# Antibody Mutations at a Charged Surface of Protein O27280

The antibody Fv covered a largely charged surface of the target, the protein with UniProt accession O27280. Strands presented acidic and basic side chains around a small hydrophobic patch, and neighboring helices and loops supplied further acidic groups. All structures and binding effects described here were computed, and none was measured.

Target sequence: MDSMNVPEVLEIKRIVEESESVKTFIFSWDFRREVRPGQFVMVWDFRDEKPMSVSLIDPVRSEIGISIRRVGEFTDRVHGLSEGDLLGIRGPYGRGFELMGRDILLVGGGIGMAPLAALADEATARGMRVDALVAARTADELLFLDRLEAAGVNISTCTDDGSCGFKGFAHERLLTLEENHDMAAVCGPEPMMFQVMRILDERDVPAQLSLERYMKCAVGICGQCCLDDTGFRVCAEGPVFWSQELSRVREFGRYRRDPAGRRVPW

Starting Fv: VH: QVQLVQSGAEVKKPGSSVKVSCKASGGTFRSYAISWVRQAPGQGLEWMGRIIPRFGKANYAQKFQGRVTITADKSTSTAYMELSSLRSEDTAVYYCARDDQYEGYFDPWGQGTAVTVSS VL: DIQMTQSPSSLSASVGDRVTITCRASQSISSYLSWYQQKPGKAPKLLIYAASSLQSGVPSRFSGSGSGTDFTLTITSLQPEDFATYYCQQSYDYPRTFGQGTKVEIK

Co-folded model of the target and the binder:
């Protein structure tokens, strides 16, 4: 039953420059392969392949957008591409976010806002009230603010250096916000997600969190994306988990594993 | 709300240059683009080029390549359009507009800068 | 370059009339199409984006439809303040291009 999807070679239709370090790449997509917010794709530059979050899902235009932060050799090469250049894409993979209720809180740190931007579009299209807490180190790194505002999202910001909005961490800002949401969706640096999860759990707000782990196959075969304690494969059972599922995972928020499987502190 | 305020009207001689400013205000630092569009008297709208002020990255319509330079000062949120080697047919109102990178619409527009090229 | 052709180039109508303006692209532009209103001496004002999405603050008597190559702006009950020139604009590709305009005159 298991088969390795072959990457489809697609032309970059458009590049949106989100920040100095983040670009969104837009492709034509055949939506017979359905895509849900919180799912990911493997992006192939003909040398290497990395998991990337889908940030735009537009079935009407048959387009998807993939937001990529420049962090190393692979992403440097991809950021050097232009409209008309080719990338391989396979997927989508993983479990996406589930929407419930009428009022949703989004908490995103850095590039973690990418899958939440896609979720915000879906939530607003359903008539939900959407509040977003957008966090970054500096004002220049806050992502998707114009897009979220245009969608009717109520935005709060925080920056580590105080250059925009609340000065401090996302969980510190969260403590000053109203506690009346039906659910929350969280994506960002794992230490941030851990602190945010604790607050939401104390408030009895159902929360879904999107994790990142090292991935190779993306279809659950190689085991490289497994979580300690549970054996959950981030590429198959995740990347989106309910907070209840993560409460049994001691590794979450405390350490990570490198490609060789060694524990590395956060 | 973002507002775009342009520099005042100018009268220029053929062969000279004009530099029009467009100052954005009323919002947080954002990654939107600024496009320049001109309208000759009694004529339609013509896109000239755009810049993303935060990154200084500019693109030009082929017709204006070599004569137009679009720049920005991100510290003052101001974009500039300079058109050189002016001719009488460059007489127009020059608009700046916020250019949405996703949808490509223009909103808001500056009030326009009338440039008259006559001897 | 993608050419945008509007029809008609001008029209006269009475207050309360339904007005239809069409815009044709020289190739498919999906739904990357916007409509603007421009009054004499003023900057254009965005009415419709993404072919059919109404901009905030624009009266609901304005609507847009179409995809691919053929697009329509409709004013369902013309008002005196709707006297203006209307432009379509594609954003599918560079350079961005506009239709030649449609002048709407109120009788």
């Amino acid at each position: 039953m298991d088969s390795m999807n072959v990457p489809e070679v697609l032309e970059i239709k458009r590049i949106v420059e989100e920040s100095e370090s983040v670009k969104t790449f837009i492709f034509s997509w055949d939506f017979r392969r359905e895509v849900r917010p919180g799912q990911f794709v493997m992006v192939w530059d003909f040398r290497d392949e990395k998991p990337m979050s889908v940030s735009l899902i537009d079935p009407v235009r048959s387009e998807i957008g993939i937001s990529i932060r420049r962090v190393g050799e692979f992403t440097d090469r991809v950021h050097g591409l232009s409209e008309g250049d080719l990338l391989g894409i396979r997927g989508p993979y993983g479990r996406g976010f589930e929407l419930m209720g009428r009022d949703i809180l989004l908490v995103g740190g850095g590039i973690g806002m990418a899958p939440l931007a896609a979720l915000a579009d879906e939530a607003t299209a359903r008539g939900m009230r959407v509040d977003a807490l957008v966090a970054a180190r500096t004002a220049d790194e806050l992502l998707f603010l114009d897009r979220l505002e245009a969608a009717g999202v109520n935005i709060s910001t925080c920056t580590d250096d105080g250059s925009c909005g609340f000065k401090g961490f996302a969980h510190e800002r969260l403590l000053t916000l109203e506690e009346n949401h039906d659910m929350a969706a969280v994506c960002g640096p794992e230490p941030m997600m851990f602190q945010v999860m604790r607050i939401l759990d104390e408030r009895d707000v159902p929360a879904q969190l999107s994790l990142e782990r090292y991935m190779k196959c993306a279809v659950g075969i190689c085991g490289q994306c497994c979580l300690d304690d549970t054996g959950f494969r981030v590429c198959a059972e995740g990347p989106v988990f309910w907070s209840q599922e993560l409460s049994r995972v001691r590794e979450f928020g405390r350490y990570r594993r490198d490609p060789a499987g060694r524990r590395v502190p956060w | 709300q973002v507002q775009l305020v342009q520099s005042g009207a100018e009268v220029k001689k053929p062969g000279s240059s004009v530099k029009v400013s467009c100052k954005a205000s009323g919002g947080t630092f954002r990654s939107y683009a600024i496009s320049w569009v001109r309208q000759a008297p009694g004529q339609g709208l013509e896109w000239m080029g755009r810049i993303i002020p935060r990154f200084g990255k500019a693109n030009y319509a082929q017709k204006f390549q070599g004569r137009v330079t679009i720049t920005a000062d991100k510290s003052t949120s101001t974009a500039y359009m300079e058109l050189s080697s002016l001719r009488s047919e460059d007489t127009a109102v020059y608009y700046c507009a916020r250019d949405d990178q996703y949808e490509g619409y223009f909103d808001p527009w500056g009030q326009g800068t009338a440039v008259t090229v006559s001897s | 370059d993608i050419q945008m052709t509007q029809s008609p180039s001008s029209l006269s109508a009475s207050v309360g009339d339904r007005v239809t303006i069409t815009c044709r692209a020289s190739q498919s532009i999906s739904s990357y199409l916007s409509w603007y209103q421009q009054k004499p001496g003023k900057a254009p004002k965005l009415l419709i984006y993404a072919a059919s999405s109404l901009q905030s603050g624009v009266p609901s008597r304005f609507s847009g439809s179409g995809s691919g190559t053929d697009f329509t702006l409709t004013i369902t009950s013309l008002q005196p303040e709707d006297f203006a020139t209307y432009y379509c604009q594609q954003s599918y590709d560079y350079p961005r291009t506009f239709g030649q305009g449609t002048k709407v005159e109120i009788k």

Residues are numbered sequentially along each chain, not by an antibody scheme. Initially, heavy-chain Y102 lay against target V16, I26 and L56, while heavy-chain R30 formed salt bridges with target D146 and E149. The light chain met target R14, R61 and E63. Each candidate was built on, and compared with, the best design so far, called the template.

(1) Mutating S to D at position 91 and Y to T at position 94, in light-chain CDR-L3, was computed to be strongly unfavorable. Where the serine had only grazed target R14, the aspartate formed a salt bridge and a backbone hydrogen bond; position 94 made no lasting contact either way. However, the pose shifted, heavy-chain R30 lost its bridge to target E149, and heavy-chain Y102 lost its backbone bond to target R14. The new charge pair may not have repaid this disturbance.

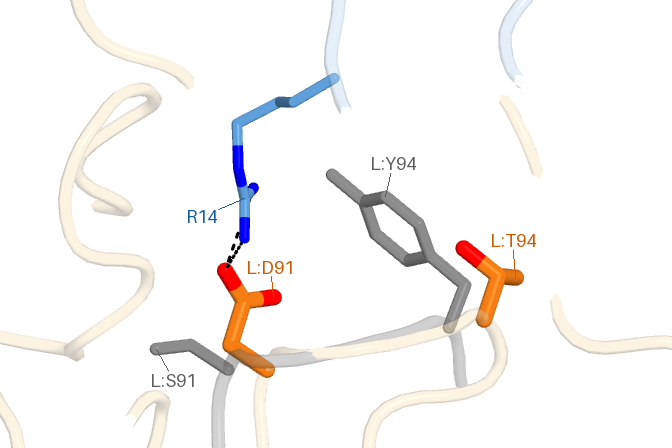
Light-chain S to D at position 91 and Y to T at position 94 with target R14, showing old side chains in gray, new ones in orange and the target in blue. These views use one predicted model apiece and draw its polar contacts as dashes; the text goes by what most predictions agree on, which may be fewer bonds.

(2) With F to W at heavy-chain position 55 (CDR-H2) and Y to T at light-chain position 94, the modelled interaction became slightly weaker. The phenylalanine had rested on target E17, S19 and E20, whereas the bulkier tryptophan lay against E17 and K23. Heavy-chain R30 also lost both salt bridges, a possible source of the penalty.

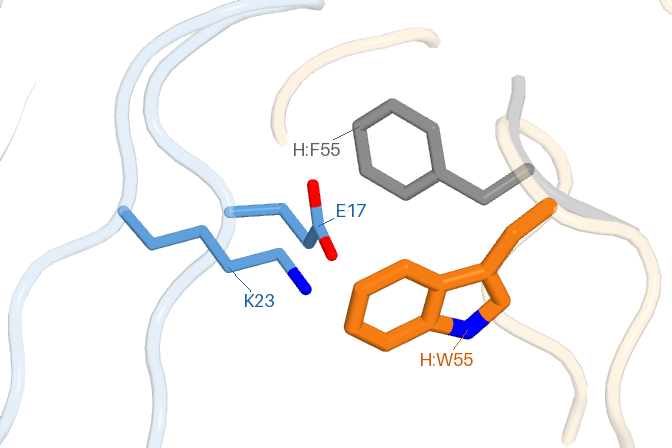
Heavy-chain F to W at position 55 with target E17 and K23, the old binder superimposed on the new pose.

(3) Combining Y to T at position 94 with R to Y at position 96, in light-chain CDR-L3, was computed to be slightly unfavorable. The arginine had held no stable contact, and its replacement merely brushed target R14. Heavy-chain Y102 lost its backbone bond to that residue, with little apparent compensation.

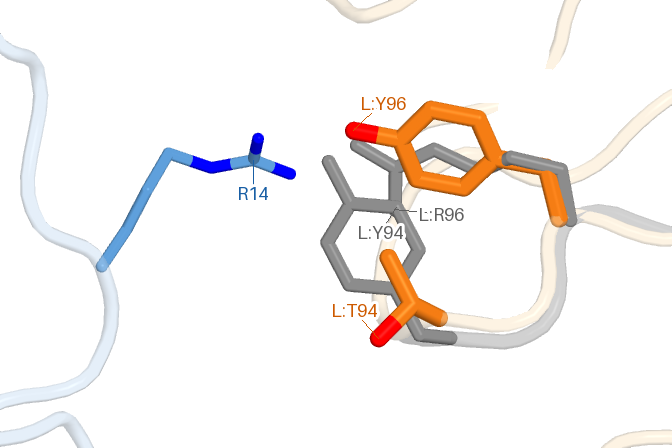
Light-chain R to Y at position 96 and Y to T at position 94, with target R14.

(4) Changing T to I at heavy-chain position 28 (CDR-H1), alongside Y to T at light-chain position 94, greatly weakened the modelled interaction. The more hydrophobic isoleucine settled against target L145 and C164, which threonine had scarcely reached. Meanwhile, heavy-chain R30 left target D146 and E149 for D140, and heavy-chain R54 bonded to the backbone of target E18. This rearrangement may have outweighed the added packing, and the starting design remained the template.

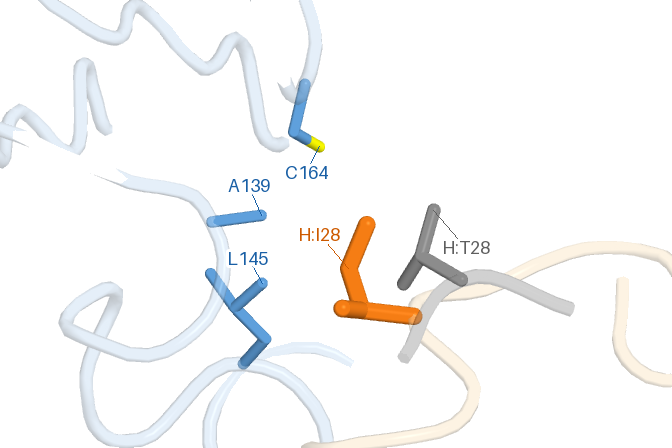
Heavy-chain T to I at position 28, with target A139, L145 and C164.

(5) This candidate combined heavy-chain K to R at position 57 and Y to W at position 105 with light-chain Y to D at position 92 and Y to T at position 94. It was computed to be favorable and became the template. In CDR-L3, light-chain D92 formed a salt bridge with target K13 where tyrosine had made no steady contact, although it also approached the like-charged target E63. Heavy-chain R57 preserved the lysine's bridge to target E17, and the other two positions stayed out of contact. The added bridge was a plausible benefit, but no mutation was tested alone.

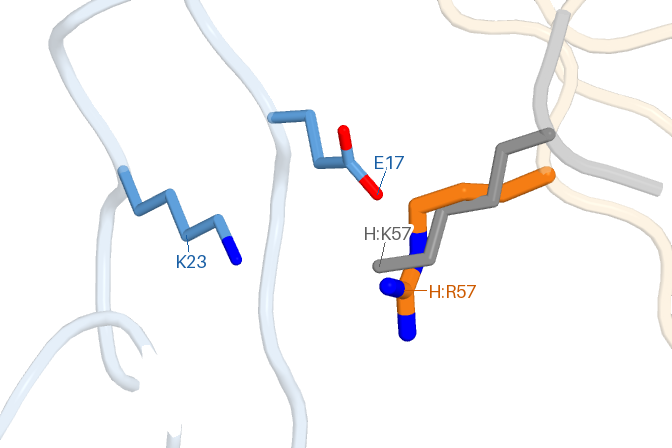
Heavy-chain K to R at position 57, with target E17 and K23.

(6) In heavy-chain CDR-H3, D to E at position 99, D to N at position 100 and W to H at position 105 made the modelled interaction much weaker. None of the replaced residues had steadily engaged the target, and only N100 now skimmed it, at A150. Heavy-chain R30 again exchanged target D146 and E149 for D140, suggesting an indirect effect on how the loops sat.

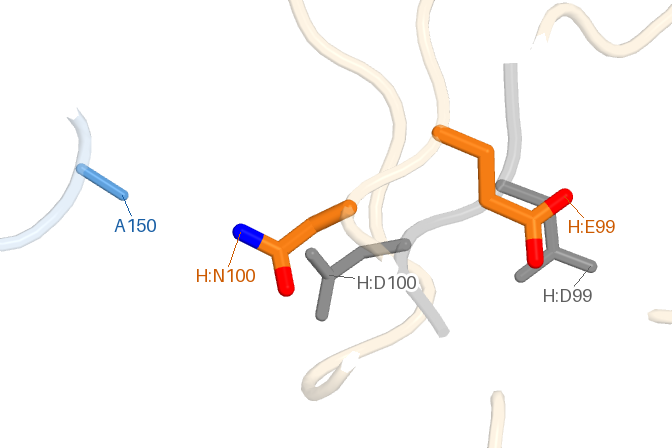
Heavy-chain D to N at position 100 and D to E at position 99, with target A150.

(7) Pairing W to H at heavy-chain position 105 with S to Y at light-chain position 31 (CDR-L1) was computed to be unfavorable. The small serine had hydrogen-bonded to target R61, whereas tyrosine only leaned on V60 and R61. Light-chain Y32 also lost its hydrogen bond to target R14. New backbone bonds to R14 apparently did not offset these losses.

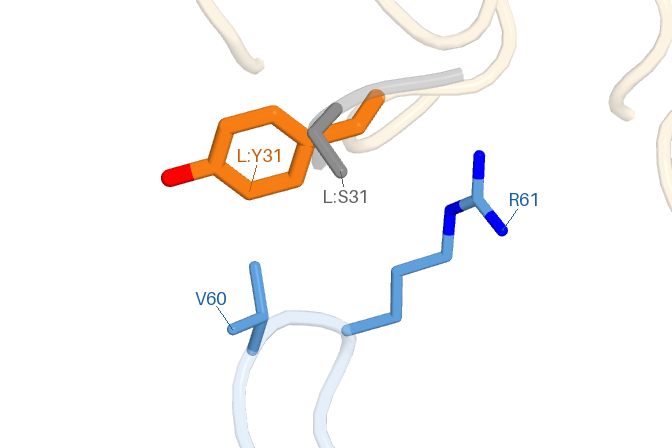
Light-chain S to Y at position 31, with target V60 and R61.

(8) Mutating Q to H at position 101 and W to H at position 105, in heavy-chain CDR-H3, was computed to be highly unfavorable. The glutamine had lain against target V16 and hydrogen-bonded to the backbone of E17, a reach that a rigid histidine ring might not match. The candidate could not be placed reliably on the target, so its contacts offered no explanation.

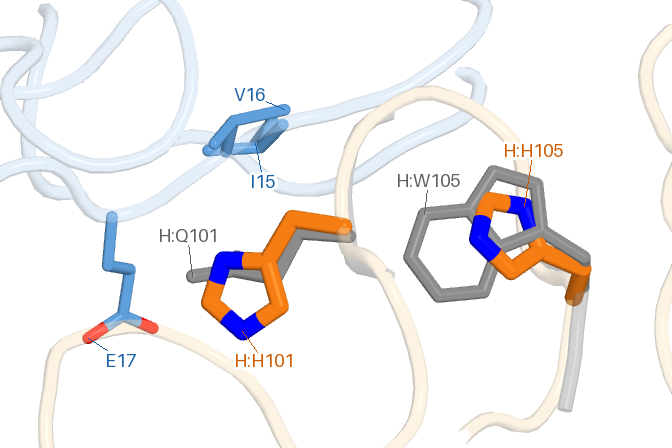
Heavy-chain Q to H at position 101 and W to H at position 105, with target I15, V16 and E17.

(9) After heavy-chain mutations of T to S at position 28, A to G at position 33 and W to H at position 105, the modelled interaction grew stronger, and all three entered the template. These CDR-H1 and CDR-H3 residues each became smaller, but none touched the target consistently before or after. The contacts did not explain the gain.

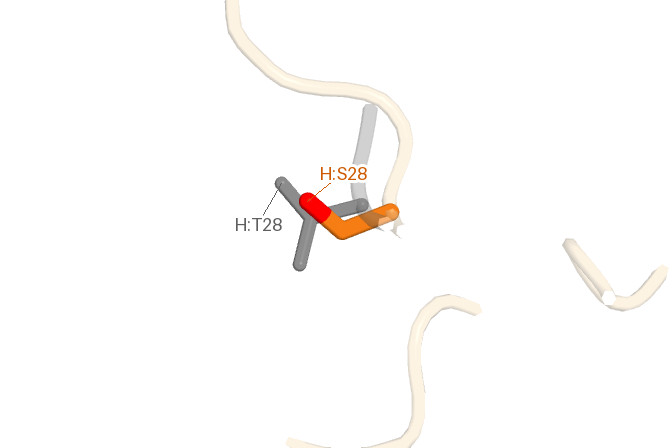
Heavy-chain T to S at position 28, with no target residue near enough to show.

(10) Heavy-chain S to T at position 28 with D to V at position 99 left the modelled interaction essentially unchanged, and the template was retained. Neither position engaged the target in either form, so the charge at position 99 appeared dispensable.

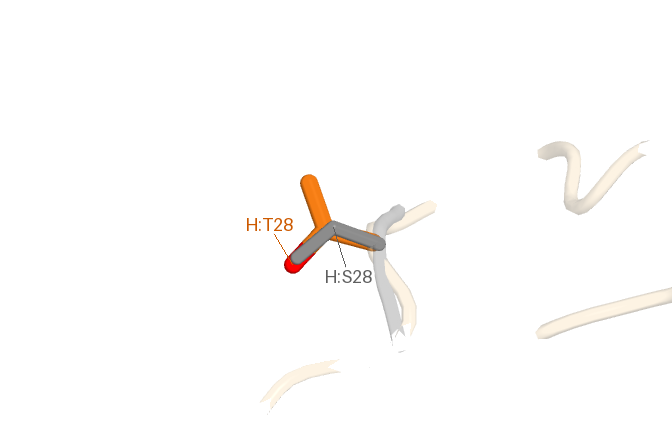
Heavy-chain S to T at position 28, with no target residue within drawing range.

(11) Heavy-chain S to T at position 28 with D to H at position 100 was computed to be strongly unfavorable. Both positions gained contacts, the threonine against target L145 and the histidine faintly with D146 and A150. As in candidate 6, however, heavy-chain R30 abandoned its two acidic partners for target D140.

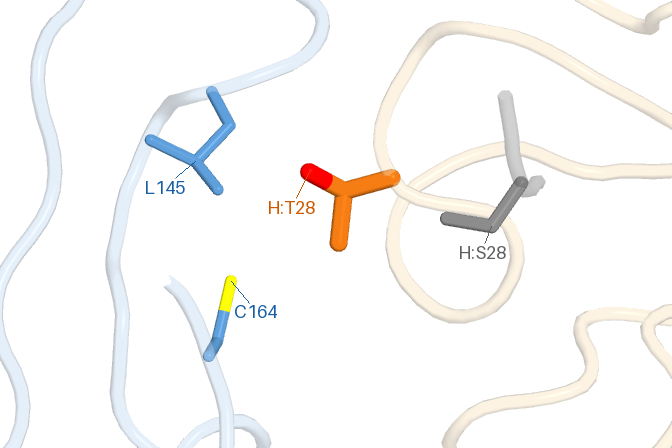
Heavy-chain S to T at position 28 with target L145 and C164, the old binder superimposed on the new pose.

(12) When heavy-chain S to T at position 28 accompanied D to Y at position 100, the modelled interaction weakened sharply. The tyrosine reached target A150, and the threonine lightly touched L145 and C164. Heavy-chain R30 made the same switch to target D140, and the aromatic packing seemed a poor substitute for the aspartate.

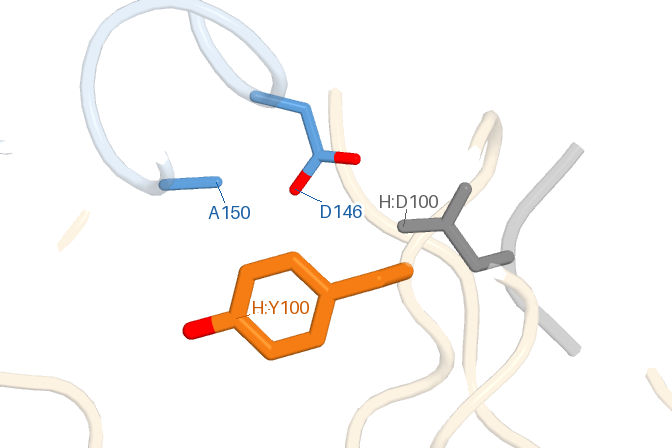
Heavy-chain D to Y at position 100, with target D146 and A150.

(13) Heavy-chain S to T at position 28 with D to V at position 100 was computed to be very unfavorable. Neither residue held a target contact and heavy-chain R30 kept its bridges, so the contacts left this result unexplained. Since T28 had been tolerated in candidate 10, the repeated penalties pointed to the loss of heavy-chain D100, which may help shape CDR-H3.

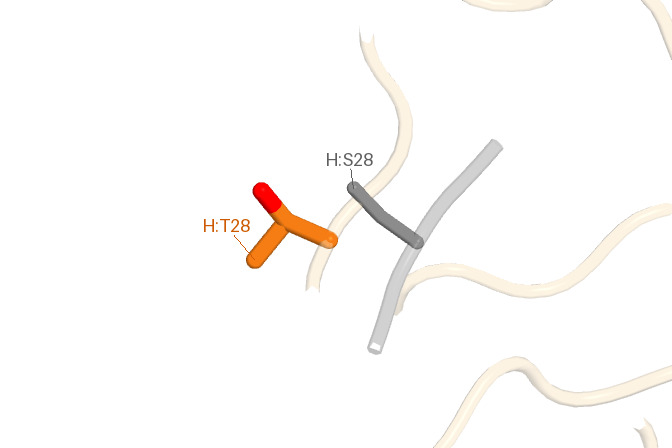
Heavy-chain S to T at position 28, without any target residue close enough to draw.

(14) Heavy-chain S to T at position 31 and F to T at position 55, with light-chain S to N at position 30, made the modelled interaction slightly stronger and were carried forward. Heavy-chain T31 kept the serine's hydrogen bonds to target D146. Heavy-chain T55 gave up packing against target S19 and E20 but hydrogen-bonded to E17, while its neighbor R54 gained contact with target S19 and the backbones of E18 and L142. Light-chain N30 turned a glancing contact with target R61 into packing and a bond to its backbone. These polar contacts probably suited the surface, although their contributions could not be separated.

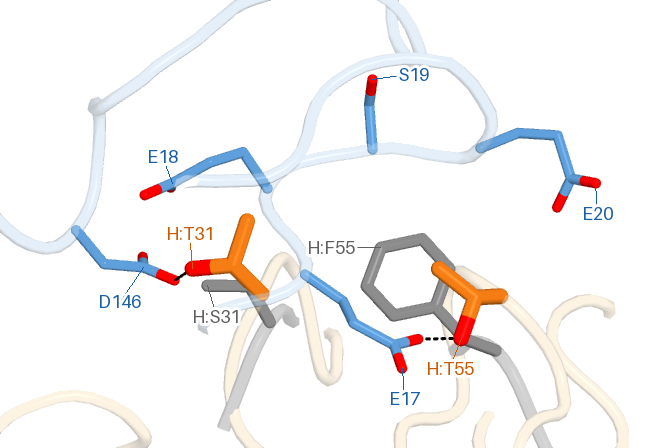
Heavy-chain F to T at position 55 and S to T at position 31, with target E17, E18, S19, E20 and D146.

(15) Heavy-chain R to H at position 30 with Q to H at position 101 was computed to be strongly unfavorable. Shorter and mostly uncharged, H30 rested on target L145 instead of bridging D146 and E149. H101 still met target V16 but lost the bond to the E17 backbone. Either loss could have contributed, and the template stood.

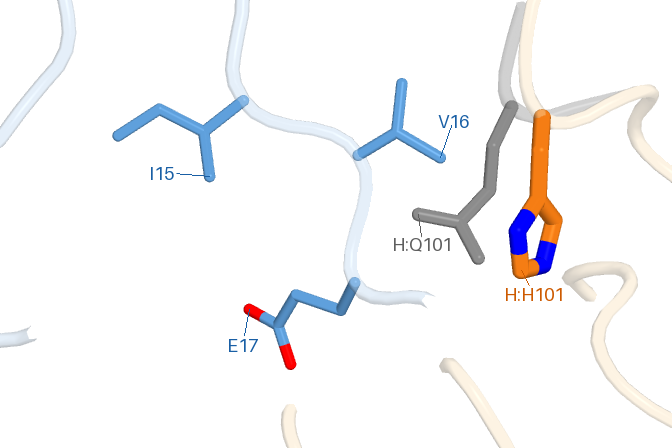
Heavy-chain Q to H at position 101, with target I15, V16 and E17.

Candidate 14 was the best design overall, with a predicted interaction far stronger than at the start and a confidently modelled interface. It accumulated the mutations of candidates 5, 9 and 14.

Final Fv: VH: QVQLVQSGAEVKKPGSSVKVSCKASGGSFRTYGISWVRQAPGQGLEWMGRIIPRTGRANYAQKFQGRVTITADKSTSTAYMELSSLRSEDTAVYYCARDDQYEGHFDPWGQGTAVTVSS VL: DIQMTQSPSSLSASVGDRVTITCRASQSINSYLSWYQQKPGKAPKLLIYAASSLQSGVPSRFSGSGSGTDFTLTITSLQPEDFATYYCQQSDDTPRTFGQGTKVEIK

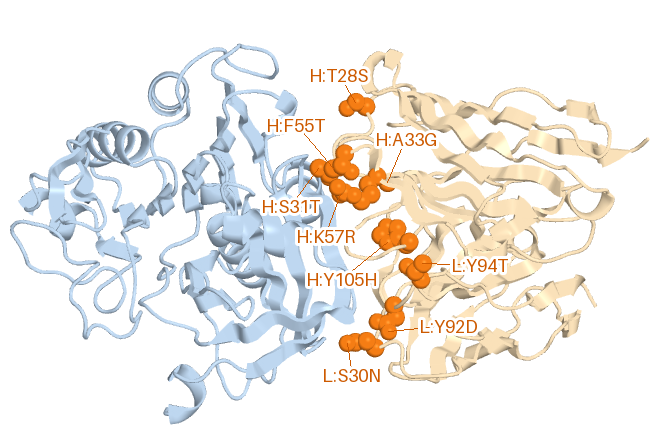
The final complex, with the target in pale blue, the binder in pale orange and side chains that differ from the start as orange spheres.

Overall, the predictions favored basic heavy-chain residues facing the target's acids: R30 against D146 and E149, R57 against E17, and framework K74 against D140. Heavy-chain Y102, never varied, covered the hydrophobic patch, while the amide of its neighbor Q101 reached the target backbone. The favored combinations placed small hydrogen-bonding side chains at heavy-chain positions 31 and 55 and light-chain positions 30 and 31, with an acid at light-chain position 92 facing target K13. The predictions disfavored candidates that replaced heavy-chain D100, put histidine at heavy-chain position 30 or 101, or carried heavy-chain I28, light-chain Y31 or light-chain D91. Added packing or a new salt bridge was generally not favored when established polar contacts were broken along the way.